# Editing a minibinder against an AraC/XylS-type domain

The target is an HTH araC/xylS-type domain-containing protein from Solirubrobacterales.

Target sequence: MPAVRQATISQRTALYEDATEVVAREYASDLSLDEVARKIATSRRQLQRIYAEIGNTTFRDQLTQVRMERAAELLNQNGVTVREVANRVGYRQAAQFAKAFRVHHGMSPSEFRRR

Starting binder sequence: SEEDAGVSPEARRTYRELLRIVDEALARGDASEEEKLRITNEIFKNIFRFSPRMARELKRKLRELLSQ

Predicted complex (target, then binder):
Amino acid sequence: MPAVRQATISQRTALYEDATEVVAREYASDLSLDEVARKIATSRRQLQRIYAEIGNTTFRDQLTQVRMERAAELLNQNGVTVREVANRVGYRQAAQFAKAFRVHHGMSPSEFRRR
Amino acid sequence: SEEDAGVSPEARRTYRELLRIVDEALARGDASEEEKLRITNEIFKNIFRFSPRMARELKRKLRELLSQ
Repeated sequence: MPAVRQATISQRTALYEDATEVVAREYASDLSLDEVARKIATSRRQLQRIYAEIGNTTFRDQLTQVRMERAAELLNQNGVTVREVANRVGYRQAAQFAKAFRVHHGMSPSEFRRR
Repeated sequence: SEEDAGVSPEARRTYRELLRIVDEALARGDASEEEKLRITNEIFKNIFRFSPRMARELKRKLRELLSQ
């Protein structure tokens, strides 16, 4: 393979890592693709390509995944309501959180906690 | 370790599988660009399920693989 293509994969992977670090820190906020692109000094279009090529995903799907994984961790803690968990992972509406959680984990947040 | 305590049994299995895949590719030293991209895709598909320690280890090995 041409050296240029190999260097491009490595360079895009590094930029993707930078993007994932922003998402890992800021998933609970109203984070946008444009904001991530600005923070890691790339264009929106280039960031979309990097998500597709390196992550095989979209920014929105990655954000949802991170929120749902963190939600599962929080649901195992005593004294945290489902509504509070939803808020902590960036959902304003508990109903929307529960719907996304069921799609991602195959059961409601309440069912998940009871396991 | 304590950092890994919150990682599900399923995520731990996926982590070990990805480590094995990367280590085998490193040992062969002949991974195609297509195989490198597939491994990259699989690691990042799962990265948020792992502890920070697990994620750092996989990323370190991936960087080594991509530098071949």

All structures and outcomes here are computed predictions, and none has been tested experimentally.

## Leu66 and the face of helix 2

The first variant changes the binder's leucine 66 to lysine. Leu66, in helix 3, rests against the target's Ser10 and Thr13. The verdict is a probable large impairment. No reliable binding position emerges, perhaps because a charged side chain is costly to shield from water here.

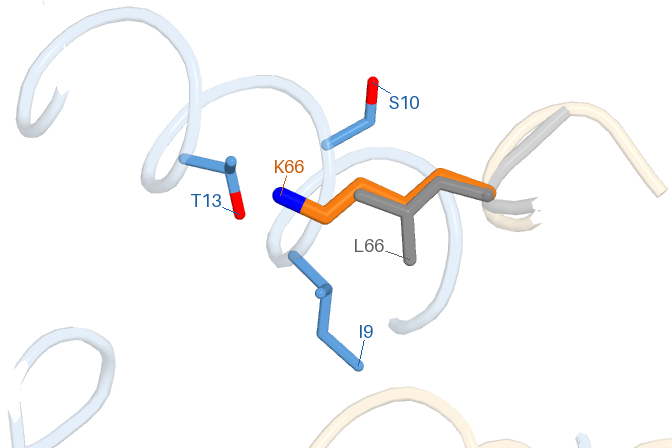
Leucine 66 to lysine, laid onto the earlier design's pose near the target's Ile9, Ser10 and Thr13, with the old side chain gray, the new one orange and target residues blue. In every panel, a dashed line is a polar contact in that particular model; the text goes by what most predictions agree on, which may be fewer bonds.

The next variant edits helix 2 twice: leucine 37 to phenylalanine and phenylalanine 48 to leucine. Leu37 grazes the target's Glu53 and Ile54, while Phe48 nestles against its Thr20, Gln62 and Val66. The predicted effect on binding is strongly detrimental. The binder has no convincing placement, and either the added bulk or the lost ring could be responsible.

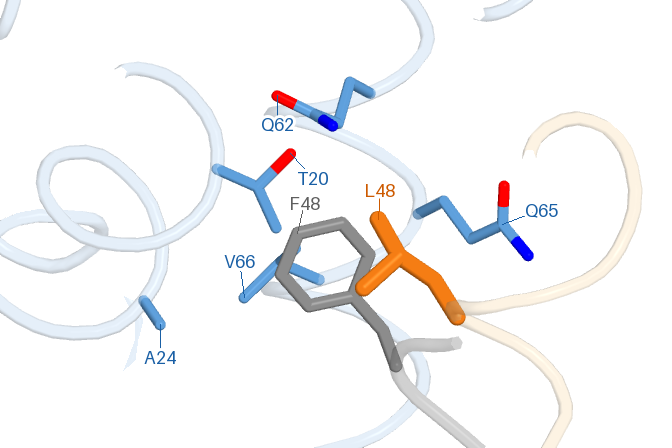
Phenylalanine 48 to leucine, with the target's Thr20, Gln62 and Val66.

Also in helix 2, phenylalanine 44 to lysine replaces a ring lying against the target's Thr13, Tyr16, Glu17 and Ile54. After this edit, the binder is predicted to bind far more loosely. Its position becomes uncertain, suggesting that a charge fits this partly nonpolar patch poorly, even with an acid nearby.

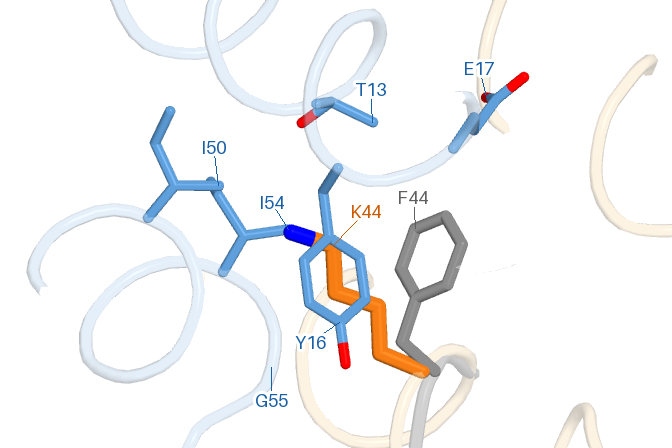
Phenylalanine 44 to lysine, laid onto the earlier design's pose near the target's Thr13, Tyr16, Glu17 and Ile54.

## Around the target's Gln6 and Glu17

Glycine 6 to asparagine comes together with glutamate 33 to glutamine. The binder's Gly6, in a loop, has no steady contact, and its Glu33, in helix 2, touches the target's Gln6. The pair is a probable improvement and enters the working design. Asn6 reaches the target's Glu73, while Gln33 meets its Gln6 and Ile9 and hydrogen-bonds to the Gln6 backbone. Unlike glutamate, glutamine can donate a hydrogen bond, which may help, but neither edit can be credited alone.

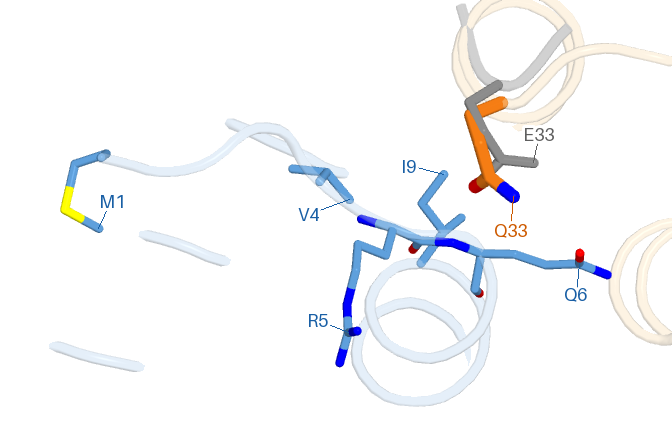
Glutamate 33 to glutamine, with the target's Gln6 and Ile9.

Lysine 59 to histidine alters a helix 3 residue that leans on the target's Glu17. The computed effect on binding is detrimental. His59 keeps that contact and adds a hydrogen bond, but a mostly neutral ring probably suits the target's acidic Glu17 and Glu21 less than a long, positive side chain does.

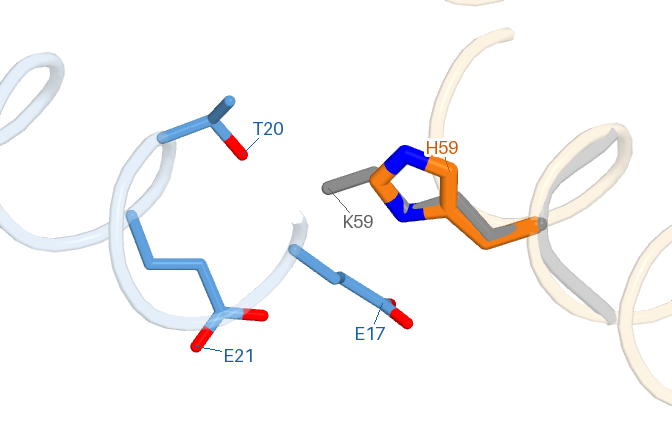
Lysine 59 to histidine, with the target's Glu17 and Glu21.

Glutamine 33 to arginine replaces the new contact with the target's Gln6 and Ile9. Afterward the binder is expected to bind about as before, and Gln33 stays. Arg33 still touches Ile9 and forms a salt bridge with the target's Glu53, but it gives up the hydrogen bond and presses against the target's positive Arg5. Gains and costs plausibly cancel.

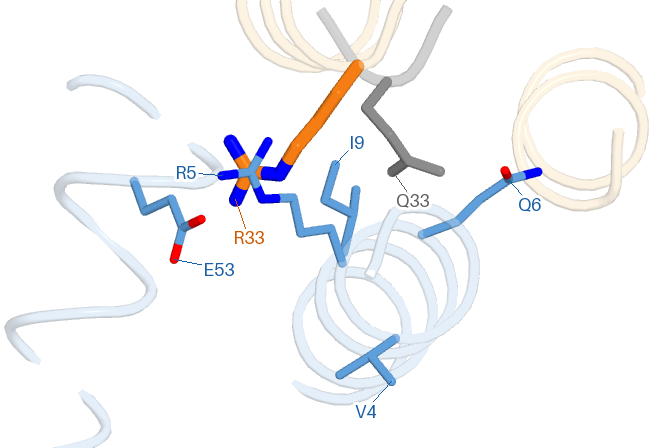
Glutamine 33 to arginine, with the target's Arg5, Ile9 and Glu53.

Another variant combines lysine 45 to leucine with lysine 59 to asparagine. The binder's Lys45 makes a backbone hydrogen bond with the target's Gln65, and Lys59 adjoins the target's Glu17. The result is a probable impairment. Leu45 only brushes the target's Gly55 and Gln65, and Asn59 hardly reaches Glu17. Lost reach and lost positive charge are plausible causes, though the two edits cannot be separated.

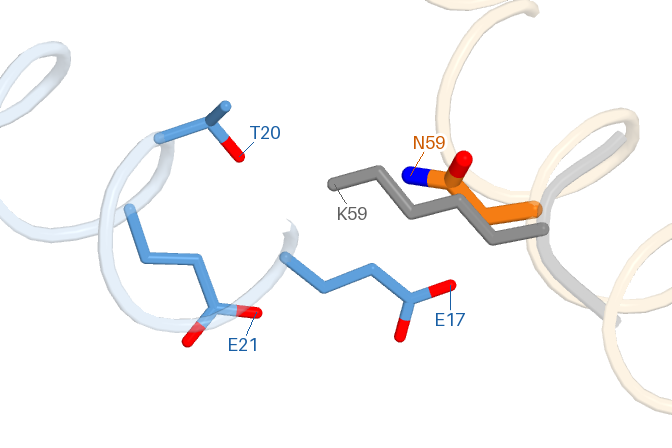
Lysine 59 to asparagine, with the target's Glu17 and Glu21.

## Along the target's first helix

In the working design, Leu66 lies against the target's Ile9, Ser10 and Thr13 and makes a backbone hydrogen bond with its Gln6. Changing leucine 66 to phenylalanine has a detrimental predicted effect on binding. The ring touches only Ile9 and Ser10. Elsewhere, Lys59 gains a salt bridge with the target's Glu21, but Phe44 loses the target's Thr13 and Ile54, and Asn41 its hydrogen bond to the target's Glu53. The extra bulk may shift the whole binder.

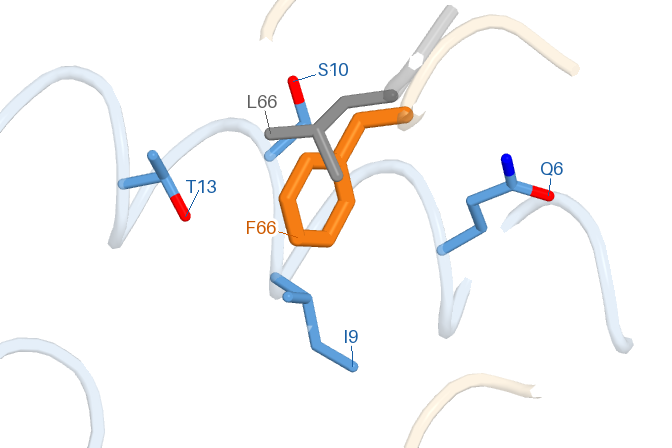
Leucine 66 to phenylalanine, with the target's Ile9, Ser10 and Thr13.

Leucine 66 to aspartate puts a short acid at the same spot. After the edit, the binder is predicted to bind more loosely. Only the backbone hydrogen bond with the target's Gln6 survives, so aspartate seems too small or too strongly hydrated to cover this surface.

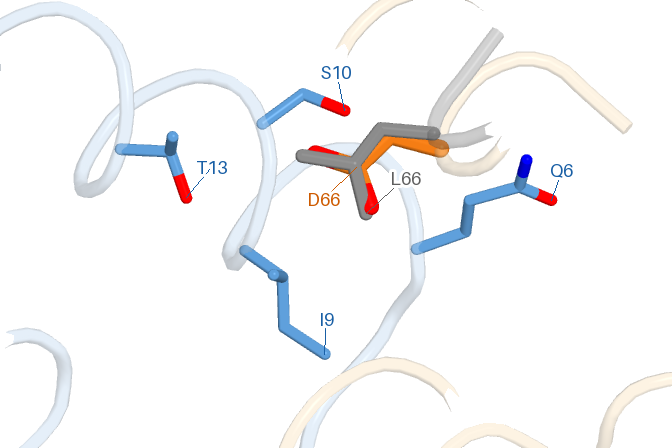
Leucine 66 to aspartate, with the target's Gln6, Ile9, Ser10 and Thr13.

Phenylalanine 44 to glutamine removes the ring beside the target's Thr13, Tyr16, Glu17 and Ile54. This is a probable wash, and Phe44 remains. Gln44 lies against Tyr16 and hydrogen-bonds to Glu17, although the binder's Arg63 loses its salt bridge with Glu17, and Gln33 no longer packs against the target's Gln6. The new bond may offset these losses and the smaller footprint.

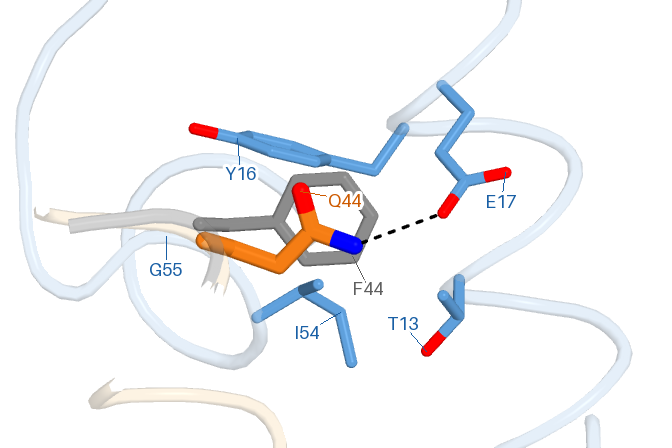
Phenylalanine 44 to glutamine, with the target's Tyr16 and Glu17.

Leucine 66 to glutamine again edits the contact with the target's Ile9, Ser10 and Thr13. The modelled effect on binding is neutral, so leucine stays. Gln66 touches Ile9 and Ser10 and hydrogen-bonds to Thr13, while the binder's Thr40 gains contact with the target's Ile54. Taken together, the variants at 66 suggest a preference for an uncharged side chain of about leucine's size.

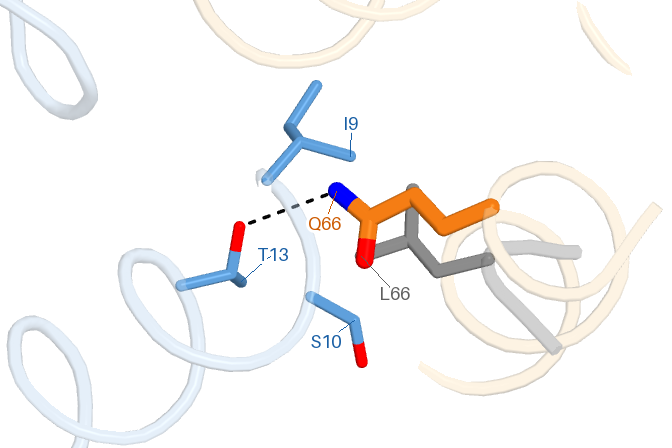
Leucine 66 to glutamine, with the target's Ile9, Ser10 and Thr13.

## The aromatic sites and their flanks

Phenylalanine 48 to aspartate replaces the ring held by the target's Thr20, Gln62 and Val66. With this edit, the binder is expected to bind much more loosely. No dependable complex is modelled, probably because a small, charged group cannot fill the space the ring occupied.

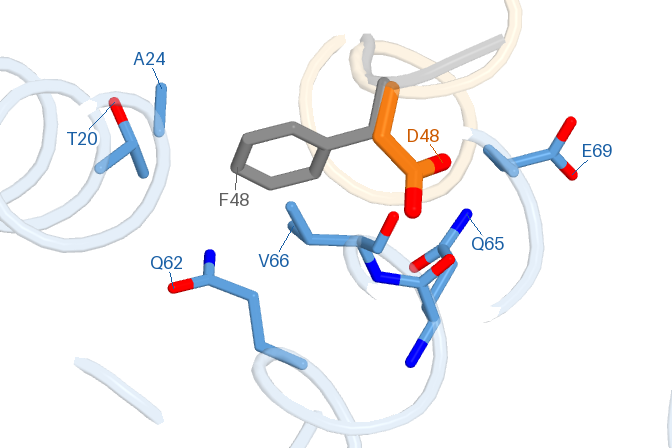
Phenylalanine 48 to aspartate, laid onto the earlier design's pose near the target's Thr20, Gln62 and Val66.

Phenylalanine 44 to asparagine tries another amide against the target's Thr13, Tyr16, Glu17 and Ile54. It is a probable large impairment, and the binder finds no trustworthy position. Asparagine is just one methylene shorter than the tolerated glutamine, so this site appears to need reach as well as neutrality.

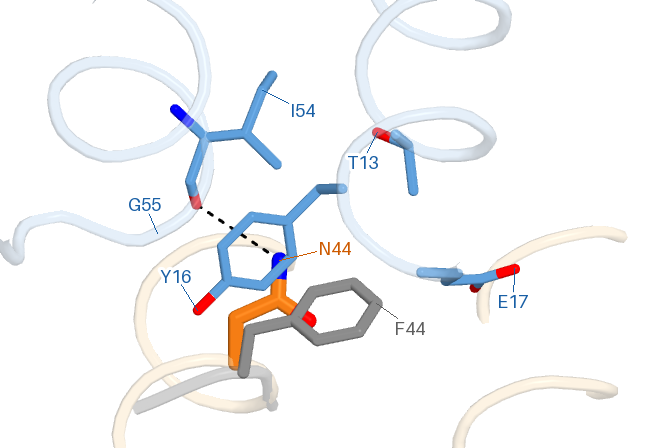
Phenylalanine 44 to asparagine, with the target's Thr13, Tyr16, Glu17 and Ile54.

Lysine 36 to glutamine is paired with lysine 59 to histidine. The binder's Lys36, in helix 2, skims the target's Gln6, and Lys59 sits against the target's Glu17. The predicted effect on binding is detrimental. Yet Gln36 hydrogen-bonds to Gln6, His59 to Glu17, and Gln33 to the backbone of the target's Pro2. His59 was unfavorable alone, and the added bonds apparently fail to compensate.

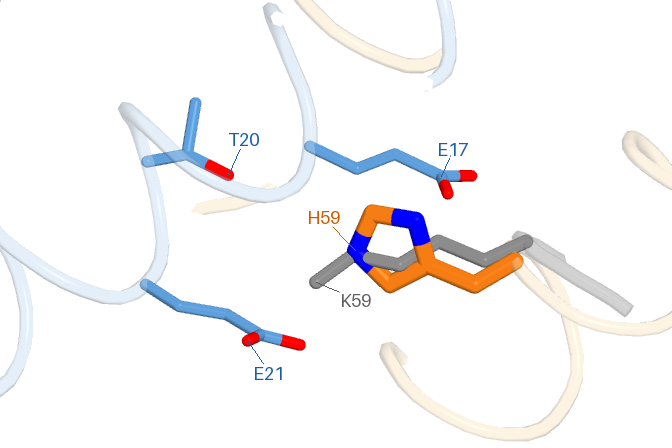
Lysine 59 to histidine in the paired variant, with the target's Glu17 and Glu21.

## From the target's Ile54 to Arg70

Asparagine 41 to arginine changes a helix 2 residue that hydrogen-bonds to the backbone of the target's Glu53 and Ile54. After the edit, the binder is predicted to bind much tighter, and Arg41 joins the working design. It keeps the bond to Glu53 and lies against the target's Asn56. The binder's Leu37, Phe44 and Lys59 gain contacts with the target's Ile54, Thr20 and Glu21, respectively, while Phe44 leaves the target's Thr13 and Ile54, and Leu66 leaves its Ile9. Positive charge may suit the backbone carbonyls at the end of this target helix, though the contacts alone do not explain so large a gain.

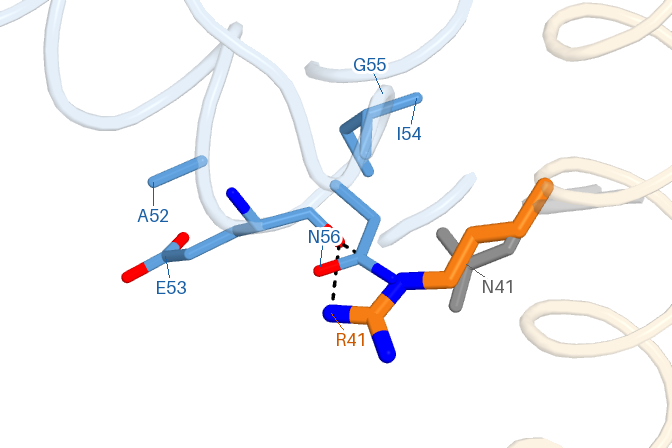
Asparagine 41 to arginine, with the target's Glu53, Ile54 and Asn56.

Next door, threonine 40 to phenylalanine enlarges a residue that touches the target's Thr13. This is a probable improvement and is carried forward. Phe40 spans the target's Thr13, Tyr16 and Ile54, plausibly covering nonpolar surface that Phe44 has vacated. Arg41 adds a hydrogen bond to the Ile54 backbone and Phe48 extends to the target's Gln65 and Glu69, although Gln33 slips off the target's Ile9 and Lys59 off its Glu17.

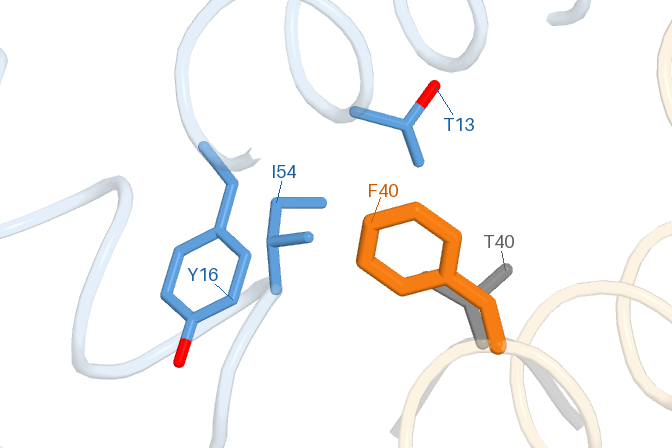
Threonine 40 to phenylalanine, with the target's Thr13, Tyr16 and Ile54.

Phenylalanine 48 to glutamate edits a residue now surrounded by the target's Thr20, Ala24, Gln62, Gln65, Val66 and Glu69, with a backbone hydrogen bond to its Arg70. The computed effect on binding is strongly detrimental. Glu48 forms a salt bridge with Arg70 but otherwise retains only Val66 and Glu69, while Gln33 regains the target's Ile9. The ion pair seemingly cannot replace the ring's broad contact.

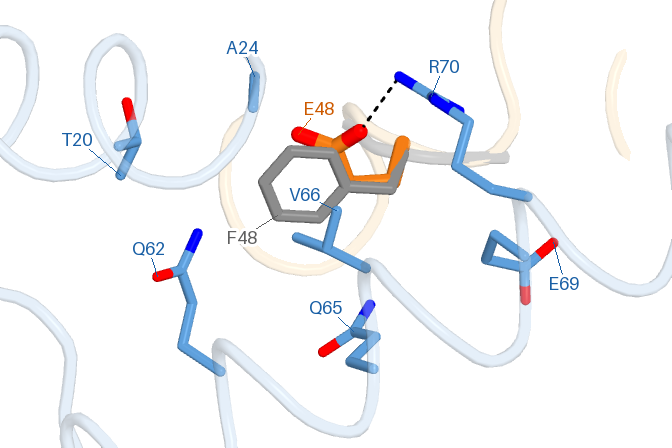
Phenylalanine 48 to glutamate, with the target's Thr20, Val66, Glu69 and Arg70.

## What the target wants

The best design carries glycine 6 to asparagine, glutamate 33 to glutamine, threonine 40 to phenylalanine and asparagine 41 to arginine. It is predicted to bind far better than the starting binder, with a confidently modelled interface.

Final binder sequence: SEEDANVSPEARRTYRELLRIVDEALARGDASQEEKLRIFREIFKNIFRFSPRMARELKRKLRELLSQ

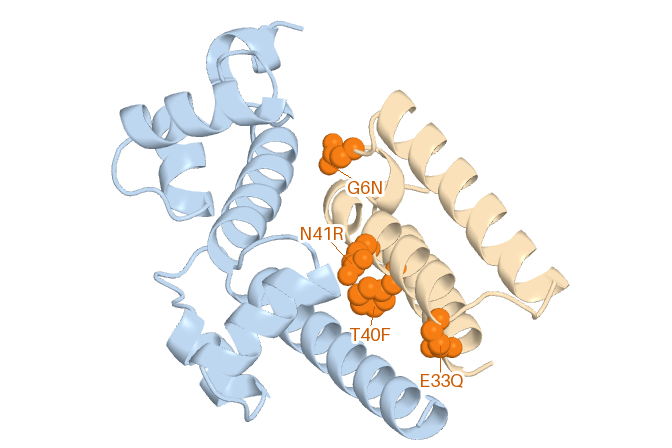
The final complex, with the target pale blue, the binder pale orange and side chains that differ from the start as orange spheres.

The predictions favor an interface carried by the binder's helix 2. They call for aromatic rings at 48, against the target's Thr20, Ala24 and Val66, and at 40, over its Thr13, Tyr16 and Ile54. Position 44 suits a long, uncharged side chain, either phenylalanine or glutamine. Arginine is favored at 41, where it hydrogen-bonds to the backbone of the target's Glu53 and Ile54.

Around this core, the binder's Lys59 and Arg63 supply positive partners for the target's Glu21 and Glu17. Position 33 accepts glutamine or arginine, and 66 leucine or glutamine. The predictions argue against acids at 48, lysine or asparagine at 44, charge or aromatic bulk at 66, and histidine at 59, even where the swap brings a new hydrogen bond or salt bridge.